# Designing a nanobody against a DUF370 protein

Our target is a DUF370 domain-containing protein from Eubacteriales.

Target sequence: MFLHLGGDIMVNTRDVIAILDVESVLDSRHSRNFISKQEKEGSIIRITDEETRSFVITEKSEGRRKKKNSVRQIKVYYSPISASTLQKRADLLIRSFSHTSSTNKEQNINI

Starting nanobody, numbered sequentially rather than by an antibody scheme: QVQLVESGGGSVQAGGSLRLSCAASGRISSNAVMAWFRQAPGKERENVAVINEPIRYTYYAESVKGRFTISRDNAKNTVYLQMNSLKPEDTAVYYCAAGGEGRILAVDASDFQYWGQGTQVTVSS

Nobody has measured binding here, so every structure and outcome we discuss is a computer prediction.

## 1. I55R

We begin with I55R, in the nanobody's CDR2. The isoleucine forms a backbone hydrogen bond with target T52 and nestles against target T52, F55 and Y78.

Predicted affinity falls, and the complex has no reliable pose. A long, charged side chain probably suits this largely aromatic patch poorly. The starting design remains our best so far, which we'll call the incumbent.

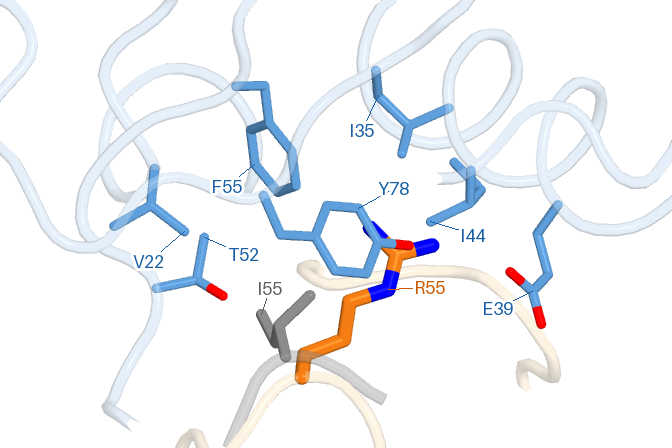
I55R, overlaid on the earlier pose, with the old side chain gray, the new one orange and target residues, including T52, F55 and Y78, blue. In every panel, a dashed line is a polar contact in that particular model; the text goes by what most predictions agree on, which may be fewer bonds.

## 2. D111Y

Now to CDR3, for D111Y. The aspartate forms salt bridges with two helical arginines of the target, R29 and R32.

This design is a poorer predicted binder, and its placement is uncertain. Tyrosine has no negative charge to offer the arginines, which is the likely problem. We keep the incumbent.

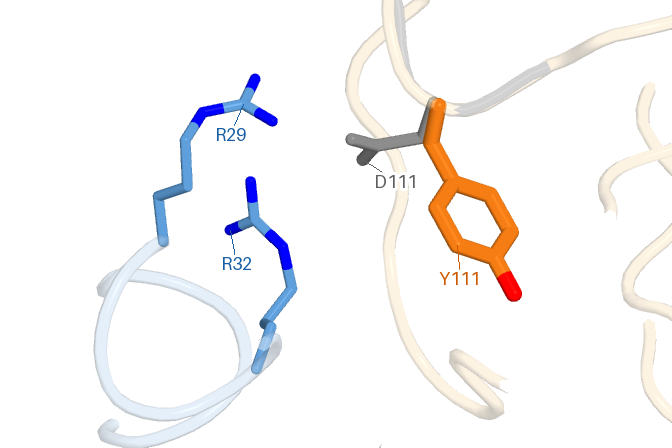
D111Y, overlaid on the earlier pose, beside target R29 and R32.

## 3. V107A/D111E

Here we have two CDR3 mutations, V107A/D111E. The valine rests on target L26, while the aspartate bridges target R29 and R32.

The modelled interaction gets stronger, and both mutations go forward. A107 only grazes target L26 and R32, and E111 bridges R32 alone. Nearby, binder I104 gains packing on target I35, and binder L105 a backbone hydrogen bond to target S36. The loop may be sitting better against the helix, though we can't credit either mutation separately.

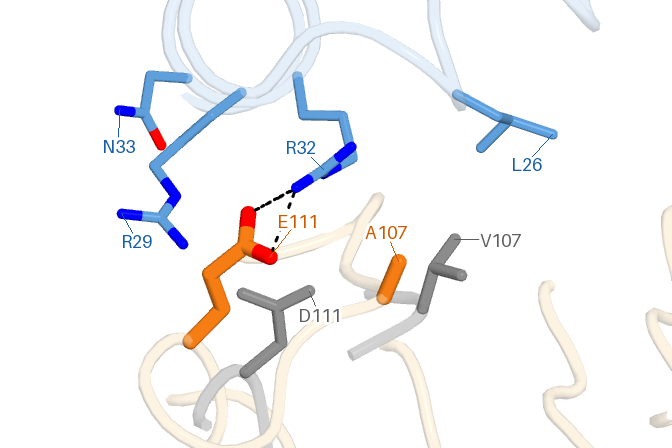
V107A/D111E with target L26, R29, R32 and N33.

## 4. Y57H/A106V

Next comes Y57H/A106V. In CDR2, the tyrosine lies against target V22 and L26; in CDR3, the alanine just brushes target R32.

The pair is expected to reduce affinity, and it yields no dependable pose. Histidine may cover that hydrophobic surface less well, or valine may crowd the loop. Neither is kept.

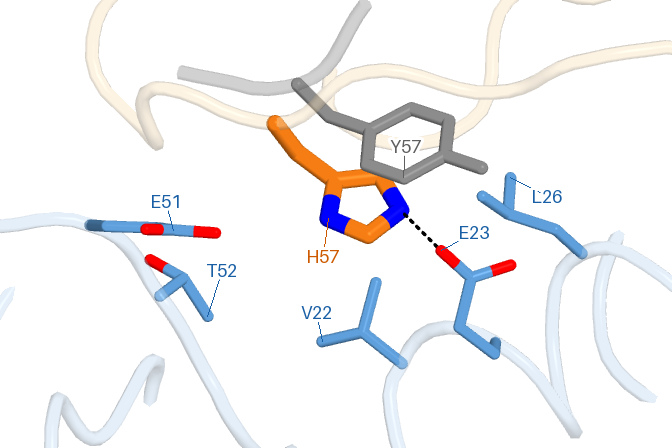
Y57H near target V22, E23 and L26.

## 5. N52Y

Consider N52Y, which puts an aromatic ring on CDR2. The asparagine it replaces has no consistent contact with the target.

The result is a poorer predicted binder, so the incumbent stays. With no trustworthy pose and no old contact to lose, the contacts give us no explanation.

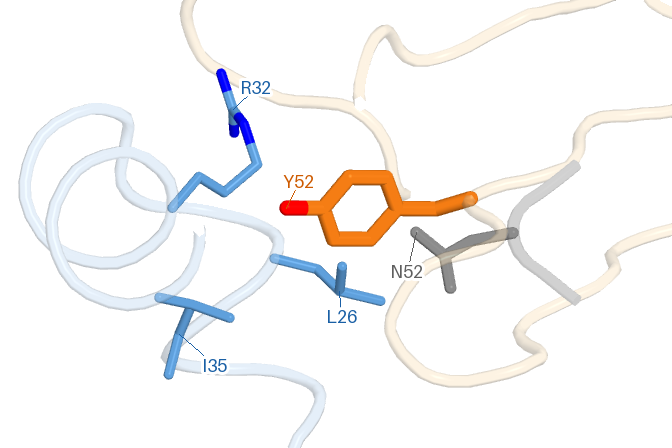
N52Y with target L26, R32 and I35.

## 6. I55L/D108Y

With I55L/D108Y, both loops change. The isoleucine sits against target T52, F55 and Y78, and the CDR3 aspartate pairs with target R29 and R32.

Predicted affinity falls sharply, and the model cannot place the nanobody with confidence. Removing a charge that serves two arginines is a plausible cause, although leucine's different branching could contribute. We drop both.

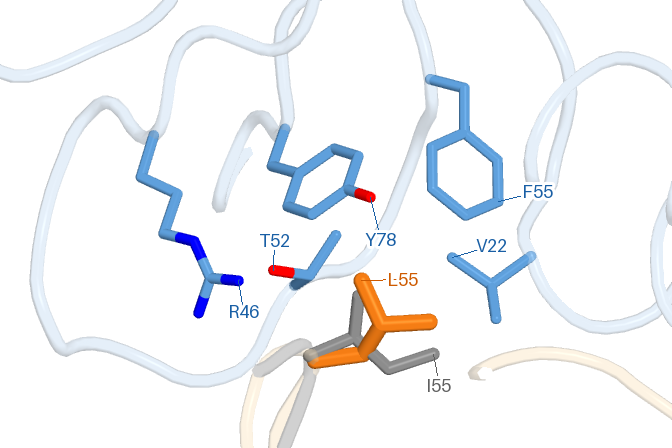
I55L near target T52, F55 and Y78.

## 7. P54R/E101D/A107V

Now three at once: P54R/E101D/A107V. The CDR2 proline hydrogen-bonds through its backbone to target R46. In CDR3, the glutamate skims target K40, and the alanine skims target L26 and R32.

Together they are expected to enhance affinity, and this becomes the incumbent. R54 keeps the backbone bond and adds packing and a salt bridge with target E39. The restored V107 packs against target L26 and R32, while D101 remains marginal. The new charge pair and fuller packing are both reasonable explanations, but this design doesn't separate them.

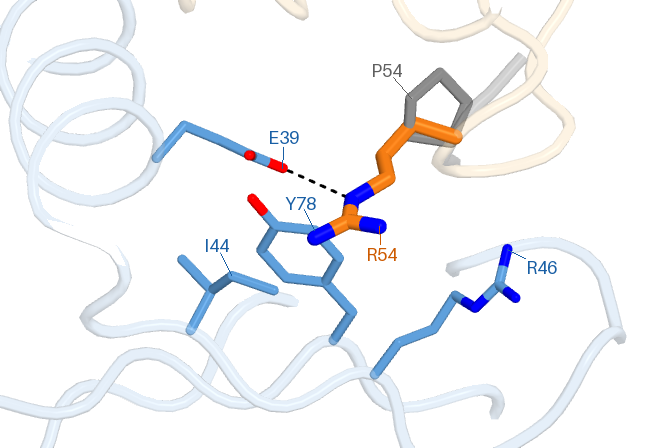
P54R with target E39, I44, R46 and Y78.

## 8. I55L/D101P

Take I55L/D101P. In the incumbent, the isoleucine has its backbone bond to target T52 and touches T52 and Y78, while the aspartate hardly reaches target K40.

The modelled interaction gets weaker, and we keep neither mutation. Yet L55 preserves those contacts and adds target F55, and P101 still brushes K40. The contacts don't settle this one. Proline may constrain CDR3, where binder G102 loses its backbone bond to target S36.

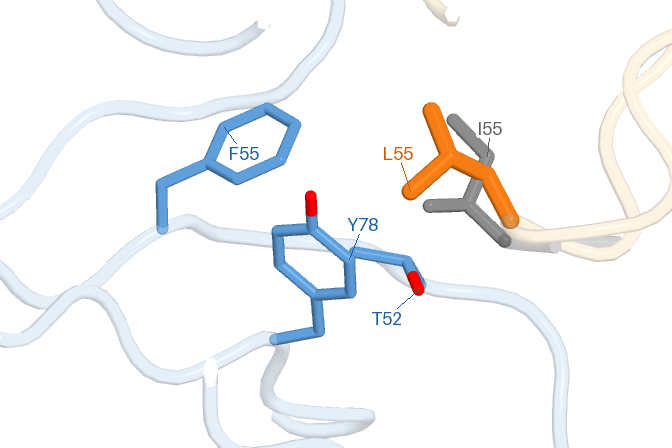
I55L against target T52, F55 and Y78.

## 9. R54T/R103N/S110D

Our next design is R54T/R103N/S110D. Binder R54 bridges target E39 and bonds to target R46 through its backbone. In CDR3, R103 hydrogen-bonds to target N33, and S110 to target R29.

Predicted affinity falls, so the incumbent holds. T54 retains only the backbone bond, and N103 merely grazes target S36. Binder D110 and E111 both gain salt bridges to target R29, but these apparently don't make up for what is lost with the two arginines.

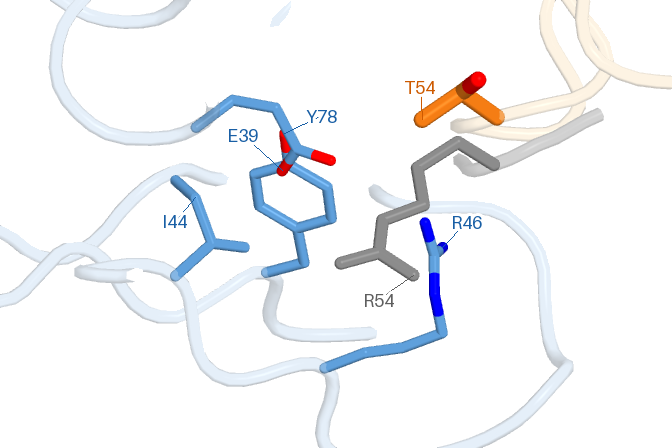
R54T with target E39, I44, R46 and Y78.

## 10. D108E/E111T

D108E/E111T changes two acids in CDR3. The aspartate bridges target R29 and R32, and the glutamate bridges R32.

This is a much poorer predicted binder, with no settled pose, and we set it aside. Threonine removes one charge, while the longer glutamate may misplace the other. Either could disturb the pairing with the target's arginines.

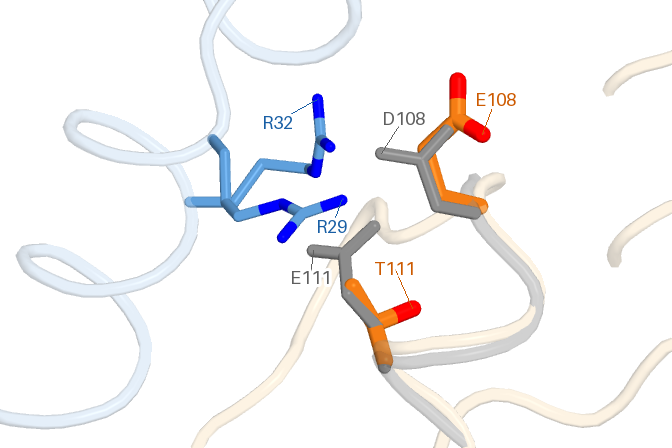
D108E/E111T, overlaid on the earlier pose, beside target R29 and R32.

## 11. G102M

G102M adds a side chain in CDR3, where the glycine's backbone hydrogen-bonds to target S36.

The mutation is expected to reduce affinity and is not kept. Methionine packs against target E39 and K40, but the backbone bond disappears. Perhaps the loop needs glycine's flexibility here, and a greasy side chain gains little between charged residues.

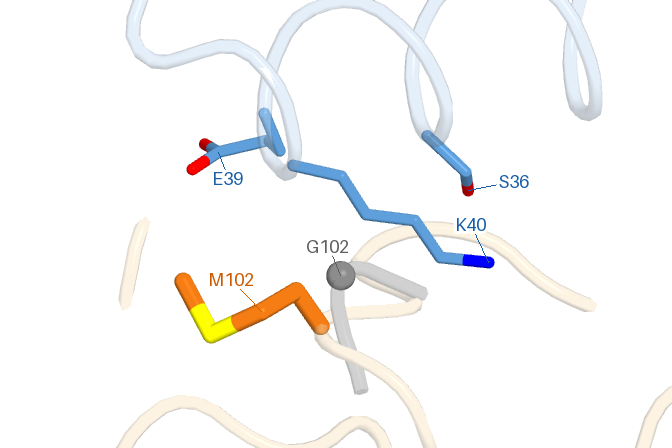
G102M with target S36, E39 and K40.

## 12. R103Y

One residue along, we have R103Y. The arginine hydrogen-bonds to N33 on the target helix.

The modelled interaction weakens, leaving the incumbent in place. Tyrosine gives up that bond and makes only glancing contact with target S36, while binder I104 loses its packing on target I35 and Y78. Arginine's long, flexible reach probably suits N33 better than a rigid ring does.

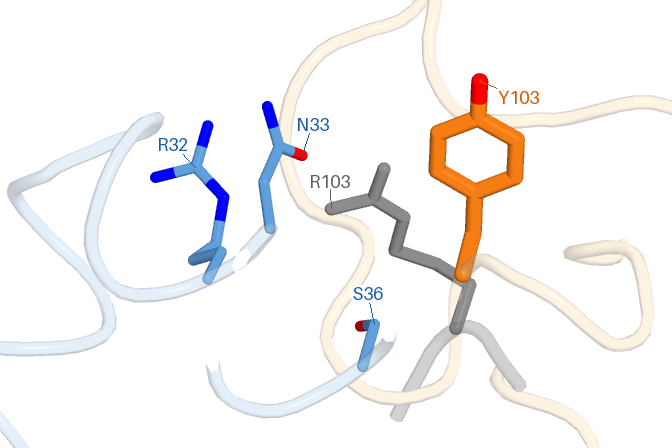
R103Y with target R32, N33 and S36.

## 13. R54V/D101E/R103D

Now look at R54V/D101E/R103D. Binder R54 pairs with target E39, binder D101 brushes target K40, and binder R103 bonds to target N33.

We get a poorer predicted binder and carry nothing forward. V54 keeps the backbone bond to target R46 and touches target Y78, but the salt bridge is gone. E101 has no lasting contact, and D103 only skims target S36. As in design 9, the shorter side chains seem unable to replace the arginines.

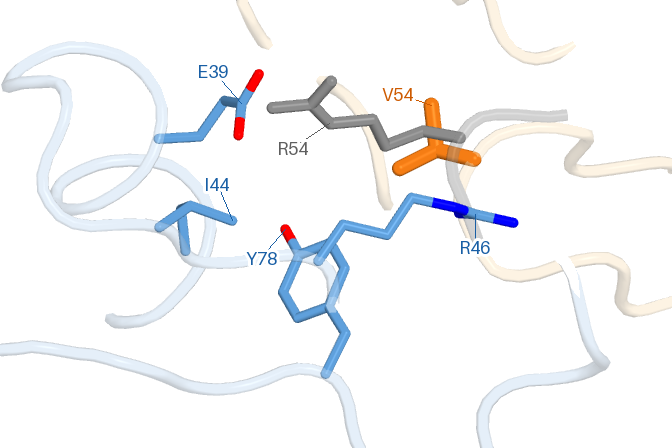
R54V with target E39, I44, R46 and Y78.

## 14. D101E/E111D

D101E/E111D returns two acids to their starting identities. The aspartate makes slight contact with target K40, and the glutamate bridges target R32.

Predicted affinity drops steeply, and the incumbent stands. This happens even though D111 bridges both target R29 and R32. E101 makes no steady contact, and binder I104 loses target I35 and Y78. Side-chain length may affect how the loop sits, but the contacts don't explain so large a drop.

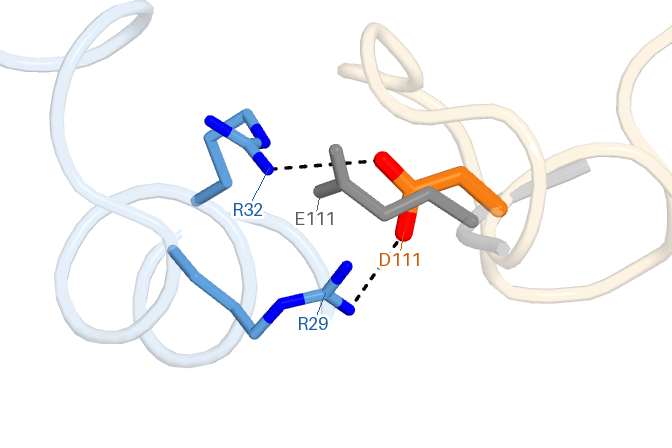
E111D beside target R29 and R32.

## 15. N52Y

We meet N52Y again, now on an incumbent that has acquired P54R/E101D/A107V. The asparagine still has no steady partner on the target.

The modelled interaction gets much stronger, giving us a new incumbent. Y52 packs against target L26, and binder I104 regains a backbone bond to target S36 as G102 loses its own. The ring probably extends the hydrophobic cover over L26. Compare design 5: the same mutation has the opposite effect, so the intervening changes presumably let the ring fit.

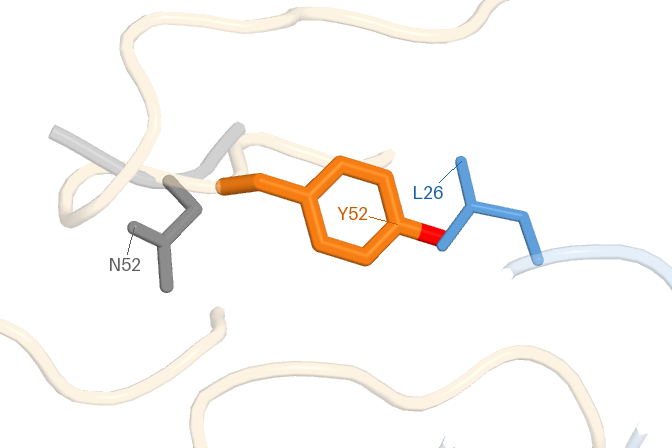
N52Y against target L26.

## 16. R54Y/I55G/D108E

Here is R54Y/I55G/D108E. Binder R54 bridges target E39 and lies against R46 and Y78. Binder I55 sits on target T52, F55 and Y78, and binder D108 pairs with target R29 and R32.

The combination is expected to reduce affinity greatly, and no credible pose emerges. It removes a positive charge, strips away a hydrophobic side chain and lengthens an acid, any of which might be responsible. The incumbent is unchanged.

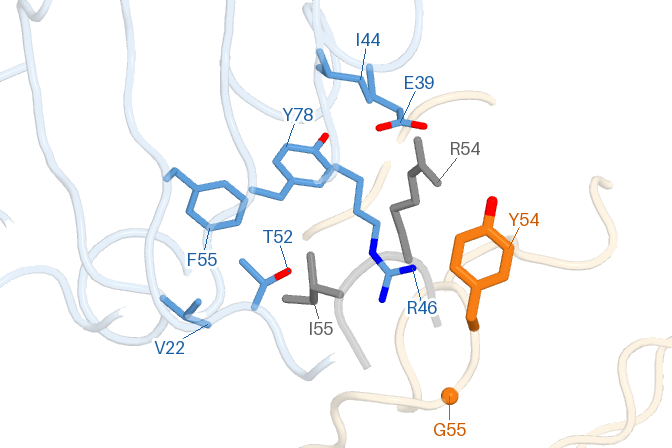
R54Y/I55G, overlaid on the earlier pose, with target residues including E39, R46, T52, F55 and Y78.

## What this target wants

The best overall is design 15, which differs from the start by N52Y/P54R/E101D/D111E. It has a confidently modelled interface and is a far better predicted binder than the starting nanobody.

Final sequence: QVQLVESGGGSVQAGGSLRLSCAASGRISSNAVMAWFRQAPGKERENVAVIYERIRYTYYAESVKGRFTISRDNAKNTVYLQMNSLKPEDTAVYYCAAGGDGRILAVDASEFQYWGQGTQVTVSS

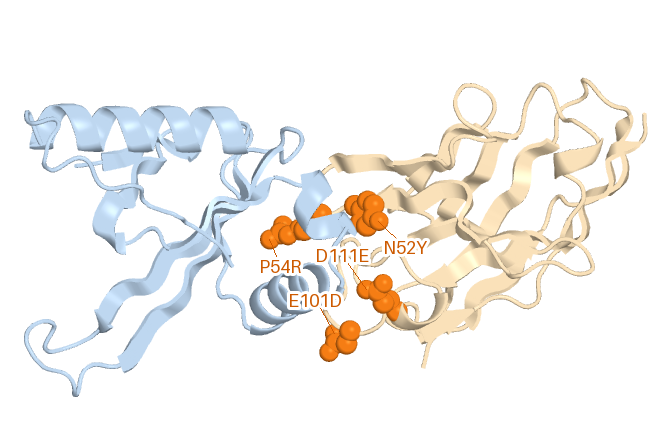
The whole final complex, with the target pale blue, the nanobody pale orange and side chains that differ from the start as orange spheres.

So what do the predictions favor? First, hydrophobic cover. Binder Y52, Y57 and L105 gather around target L26, with the benefit of Y52 depending on the surrounding sequence. Binder I55 meets target T52, F55 and Y78 while bonding to the backbone of T52.

Second, they favor well-placed charges and hydrogen bonds: binder D108 and E111 facing target R29 and R32, binder R54 reaching target E39, and binder R103 reaching target N33. The backbones of binder I104 and L105 also bond to target S36. The preferences at 54 and 108 are less certain, since those positions only ever change in combination.

Finally, the predictions argue against arginine at binder position 55, methionine at 102, tyrosine at 103 and losing the acid at 111. Even swapping aspartate and glutamate deserves care, because an extra salt bridge does not guarantee higher predicted affinity.